Scientist: An alanine on a helix of the target, an HNH endonuclease from Acinetobacter, lies at the heart of this site, and the binder is a nanobody.
Target: MSYKLPKPGTHKAQLLVQLLNGNVVRNSKAKNDLDTANPATAMSQLRLDDHWDDLIERKRIPSKSSTGHDVYVKEYYMTAKTIMELKDSDPRIEKYLEHHRKS
Starting nanobody: QVKLEESGGGLVQAGGSLRLSCAASERPSDGYFMAWFRQAPGAEREFVAVIGSSGKSTYYADSVKGRFTISRDNAKVTVYLQMNNLKREDTAVYFCAVSTYDTPFRSSEYYRYWGQGTQVTVSS

Structure prediction before any mutation:
């Protein structure tokens, strides 16, 4: 499946920019950095509707809730290999990143 | 086990230049990349630049893009950071680090090997 670049200004676009910049995205941090929309929903849409799932790594990290219970935090990232290959093979990637760097 | 040693730091006037070096004790295998991070007093380590094993793929933090250049010497196991047009906000301890291509490159927690750091101080 060929991936699709989400429309600029959407939560999906914000998440994709974070991933393409080599950042790790976690559920709670992404919520704090975005509008009121649920970041987990935007991540699912990016992966499944825009066909990025094969390019995004997903890990579960053990953690504690605010009340002290054992929970898992989902961690998403792109590998350095994936990012560098994308930039080499698709000239739209650098333009997309540059556009979001100005805004 | 890879050991990293940074050098080339020092005191420089704003607008000036420095060249940092990072020597590795052994050649990283395929699938490794090398990066520079920096840490100002009271701050977390921040990503500066990364270079892939071939020397062709590079990535920079927005704050240094156009002023800093990361490079490597294929014959030596050495990575360089050329820092031009230095500003006071570039003052920090600069660290060299190595990780594998199966990790993200901006997150310091994914780097296995670190140097001890070299101080860069930019005066007015």
């Amino acid at each position: 499946m060929s991936y699709k670049l989400p429309k600029p200004g959407t939560h999906k676009a914000q998440l994709l920019v974070q991933l393409l910049n080599g950042n790790v995205v976690r559920n709670s941090k992404a919520k704090n950095d975005l509008d009121t929309a649920n970041p987990a929903t935007a991540m699912s849409q990016l992966r499944l509707d825009d066909h990025w799932d094969d390019l995004i790594e997903r890990k579960r990290i053990p953690s504690k809730s605010s009340t002290g219970h054992d929970v898992y935090v989902k961690e998403y990232y792109m590998t350095a290999k994936t990012i560098m290959e994308l930039k080499d093979s698709d000239p739209r990637i650098e333009k997309y990143l540059e556009h979001h760097r100005k805004s | 086990q890879v050991k990293l040693e940074e050098s080339g730091g020092g005191l420089v006037q704003a607008g000036g230049s420095l060249r940092l070096s990072c020597a590795a004790s052994e050649r990283p295998s395929d699938g490794y990349f090398m990066a520079w991070f920096r840490q100002a007093p009271g701050a977390e380590r921040e990503f500066v630049a990364v270079i892939g094993s071939s020397g062709k793929s590079t990535y920079y933090a927005d704050s240094v893009k156009g002023r800093f250049t990361i490079s490597r010497d294929n014959a030596k196991v050495t990575v360089y950071l050329q820092m031009n047009n230095l500003k006071r906000e570039d003052t920090a301890v600069y660290f060299c680090a190595v990780s594998t291509y199966d990790t993200p490159f901006r997150s310091s927690e994914y780097y296995r090997y670190w140097g001890q750091g070299t101080q860069v101080t930019v005066s007015s």

Colleague: That alanine is the target's A80. We number each chain sequentially, without antibody numbering. All structures and binding effects here are computed, not measured.

Scientist: What does the nanobody mutation F105L do in CDR3?

Colleague: It ranks lower. F105 rests against the target's N21, G22, A80 and I83, while the leucine candidate has no reliable pose. Leucine is hydrophobic too, but probably cannot cover that patch as a ring does.

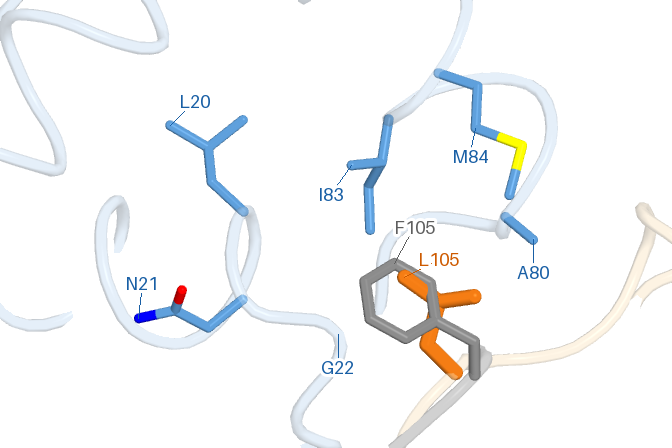
F105L near target N21, G22, A80 and I83, with the old side chain gray, the new one orange and target residues blue. Only one of the repeated predictions is pictured each time, with dashes for its possible hydrogen bonds; the text follows the consensus of the predictions, so the two can differ.

Scientist: And P104V+R106K, on either side?

Colleague: Predicted affinity falls. P104 lies against target V24 and Y77, and R106 touches N21, G22 and N23. The new pose is uncertain. Losing proline's rigidity may matter, but the mutations cannot be separated.

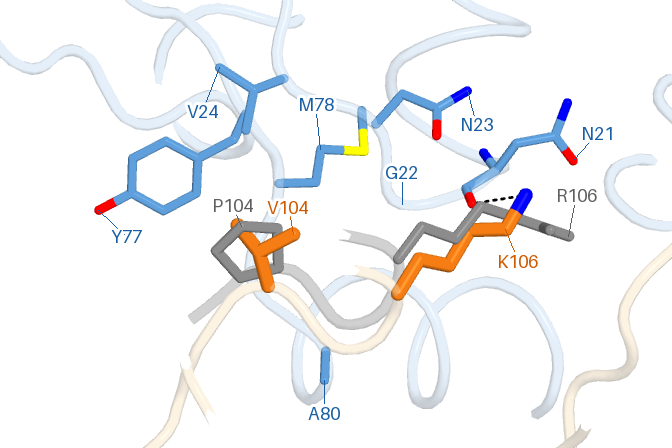
P104V+R106K with target N21, G22, N23, V24 and Y77.

Scientist: How about Y59L+D102V, in CDR2 and CDR3?

Colleague: That comes out far behind in the prediction, with no dependable pose. Y59 leans on target I83 and K87, whereas D102 only grazes Y77 and T79. Either the lost ring or the lost charge could be responsible.

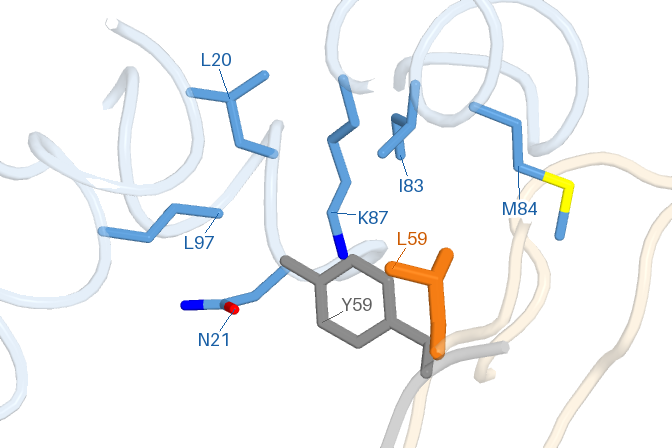
Y59L with target I83, M84 and K87.

Scientist: What about Y101E in CDR3?

Colleague: The modelled interaction gets weaker. Y101 makes backbone hydrogen bonds with target A80 and K81 and lies against K81 and M84. Glutamate's placement is unclear, but it presumably suits those long carbon chains less well.

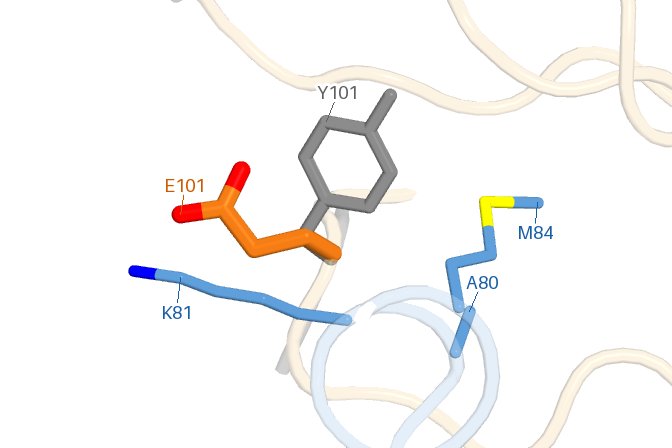
Y101E with target A80, K81 and M84.

Scientist: And D102Y?

Colleague: It ranks lower, without a settled pose. The aspartate's faint contact with target Y77 and T79 does not explain why.

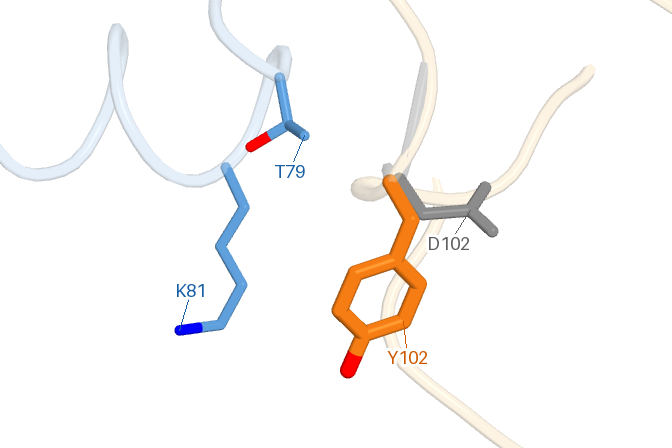
D102Y with target T79 and K81.

Scientist: What happens with Y101K?

Colleague: Predicted affinity falls, and the pose is unreliable. Both charges fare worse here, suggesting that the ring's fit against target K81 and M84 is what counts.

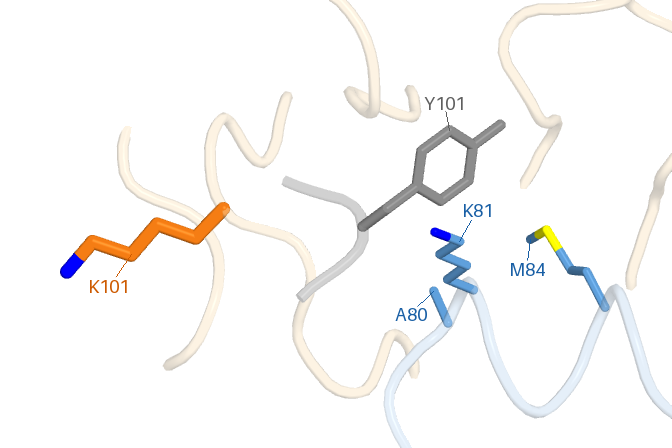
Y101K laid onto the earlier design's pose, with target A80, K81 and M84.

Scientist: And R106A?

Colleague: The modelled interface improves greatly, and this becomes the working design. Alanine gives up arginine's packing and hydrogen bond with target N21, but keeps the backbone bond to G22 and the contact with G22 and N23. Perhaps a small side chain lets CDR3 settle more comfortably against this target loop.

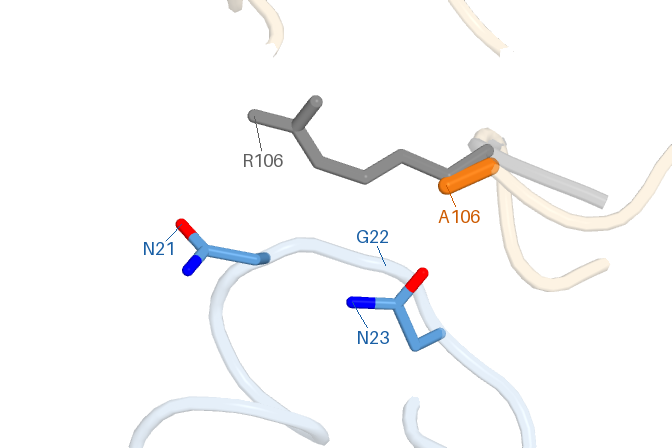
R106A with target N21, G22 and N23.

Scientist: With that in place, what does F105S do?

Colleague: It ranks far lower, with no trustworthy pose. A small, polar serine probably leaves bare the patch that phenylalanine covers, from target N21 and G22 across to A80 and I83.

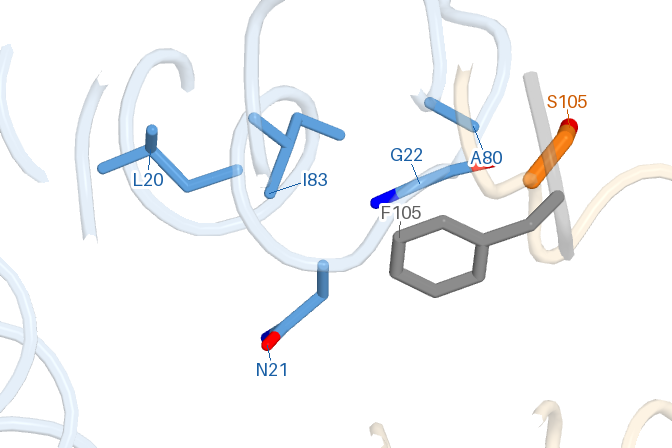
F105S laid onto the earlier design's pose, with target N21, G22, A80 and I83.

Scientist: How does T103N+A106V fare?

Colleague: The modelled interface deteriorates sharply. Both positions keep their contacts, including the backbone bonds to target A80 and G22. Elsewhere, nanobody Y101 slips off target M84, and framework D62 stops packing against target R101. Branched valine might shift the loop, but asparagine could also be the cause.

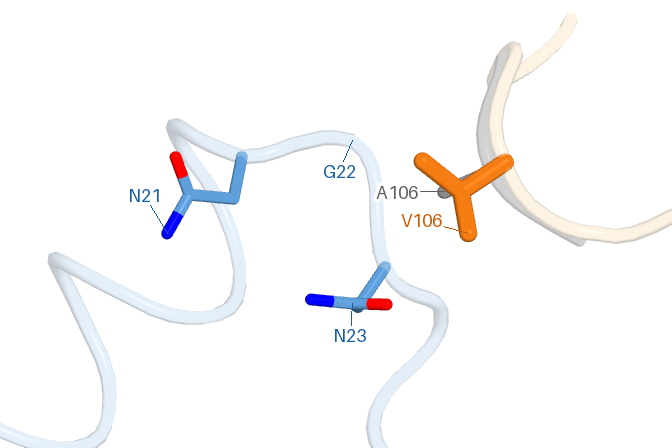
A106V with target N21, G22 and N23.

Scientist: And Y110P, further along CDR3?

Colleague: Predicted affinity falls steeply. Y110 sits against target V24 and Y77 and hydrogen-bonds to E75. The proline candidate cannot be placed with confidence, plausibly because it lacks the ring and hydroxyl and constrains the backbone.

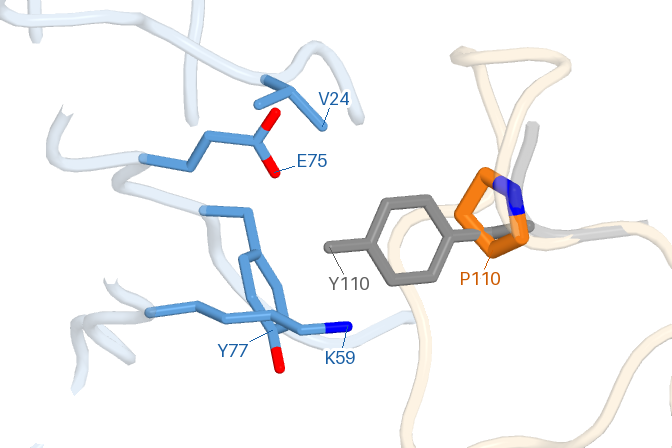
Y110P with target V24, E75 and Y77.

Scientist: What about S57R+S107A, in CDR2 and CDR3?

Colleague: The ranking hardly moves, so neither is kept. Arginine retains serine's contact with target M84 and adds a salt bridge to D88, while position 107 still just brushes G22 and V24. Water may compete with that bridge, limiting its value.

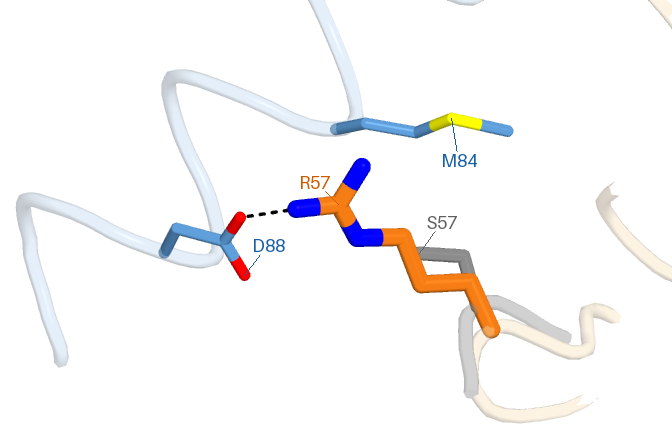
S57R with target M84 and D88.

Scientist: And G52M+S107A, in the same loops?

Colleague: This candidate comes out ahead in the prediction, and both mutations join the working design. G52 only skims target M84, but methionine reaches A80. A107 now packs against target V24, though nanobody Y59 loses I83 and M84. Added hydrophobic contact probably helps, but neither mutation appears alone, so the credit is shared.

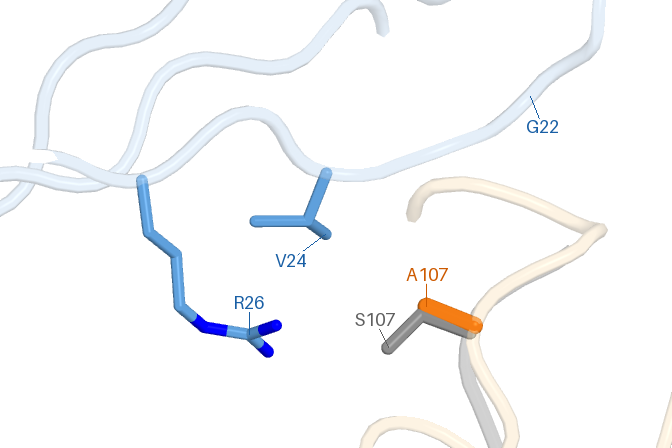
S107A with target G22, V24 and R26.

Scientist: What does T103S do?

Colleague: Predicted affinity stays about level, and threonine remains. The bond to target A80 comes from the backbone, so serine keeps it. Framework K65 loses a salt bridge to target E94 at little apparent cost.

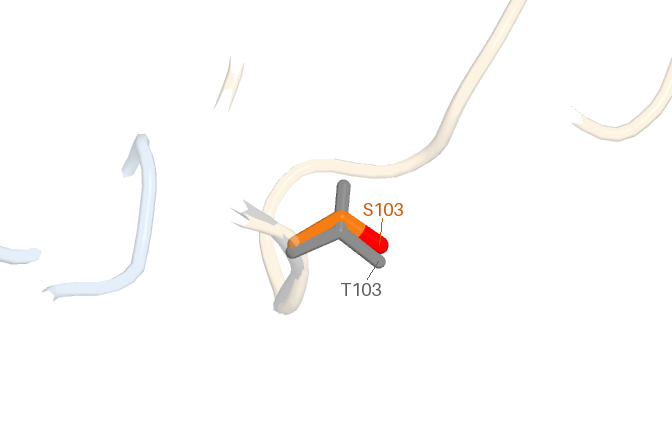
T103S, with no target residue close enough to be drawn.

Scientist: And G31D+Y101E, in CDR1 and CDR3?

Colleague: The modelled interaction weakens. D31 forms a salt bridge with target K81, where glycine has no steady contact, but E101 holds none of tyrosine's contacts. Nanobody Y110 also leaves target Y77. New contacts from nanobody Y59 to I83 and M84, and from D102 to T79, apparently do not compensate.

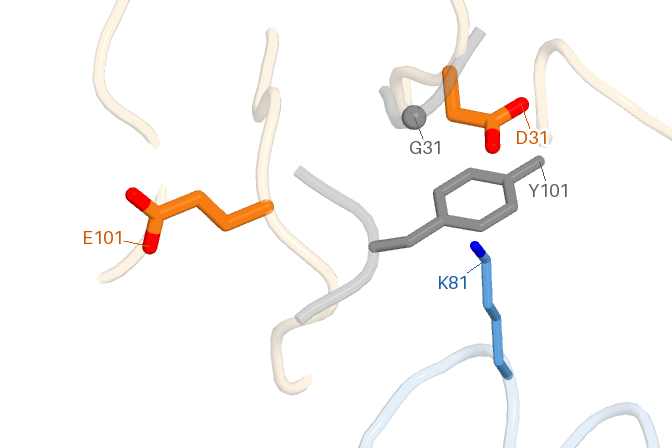
G31D+Y101E with target K81, the old binder laid onto the new pose.

Scientist: How about F33I+T103S, also in CDR1 and CDR3?

Colleague: It ranks about the same and is not adopted. Isoleucine touches target A80 as phenylalanine does, serine keeps the backbone bond, and nanobody Y59 regains target I83. Position 33 seems not to need a ring.

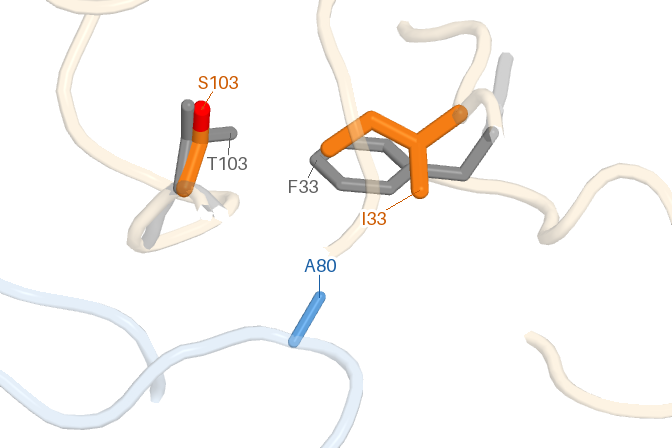
F33I+T103S with target A80.

Scientist: And Y101E alone on the working design?

Colleague: It comes out behind in the prediction. The contacts with target A80, K81 and M84 disappear, and nanobody Y110 loses Y77, although Y59 gains I83 and D102 gains T79. So this mutation is enough to lower the ranking without G31D.

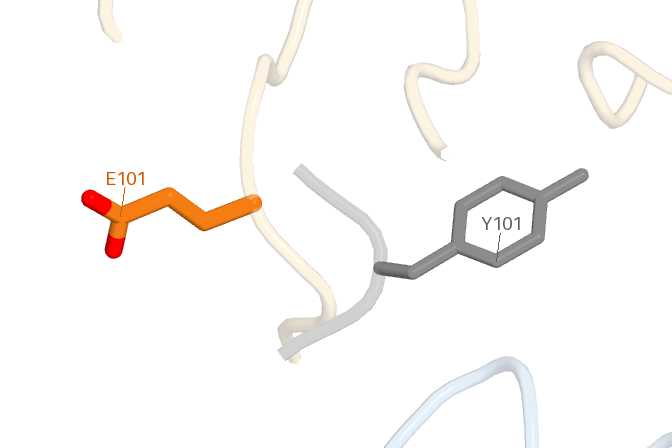
Y101E, with the old binder laid onto the new pose and no target residue close enough to be drawn.

Scientist: Which design is best overall?

Colleague: The one with G52M+R106A+S107A, which ranks far above the start and has a confidently predicted interface.
Final nanobody: QVKLEESGGGLVQAGGSLRLSCAASERPSDGYFMAWFRQAPGAEREFVAVIMSSGKSTYYADSVKGRFTISRDNAKVTVYLQMNNLKREDTAVYFCAVSTYDTPFAASEYYRYWGQGTQVTVSS

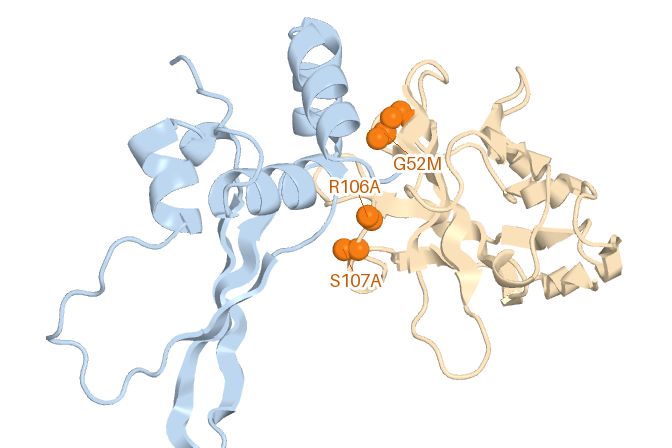
The final complex, with the target pale blue, the binder pale orange and side chains that differ from the start as orange spheres.

Scientist: So what does this target want from a binder?

Colleague: The predictions favor a CDR3 that pairs its backbone with target G22, A80 and K81 and lays aromatic rings on the surface nearby. Those are nanobody Y101 on K81 and M84, F105 on A80 and I83, and Y110 on V24 and Y77. They favor a small alanine at 106 and, as a pair, methionine at 52 with alanine at 107. Positions 33 and 103 tolerate the conservative swaps tried. P104 and Y59 seem worth keeping, though their replacements come only in pairs. Avoid charge at 101, tyrosine at 102, leucine or serine at 105 and proline at 110, and do not count on an extra salt bridge to raise predicted affinity.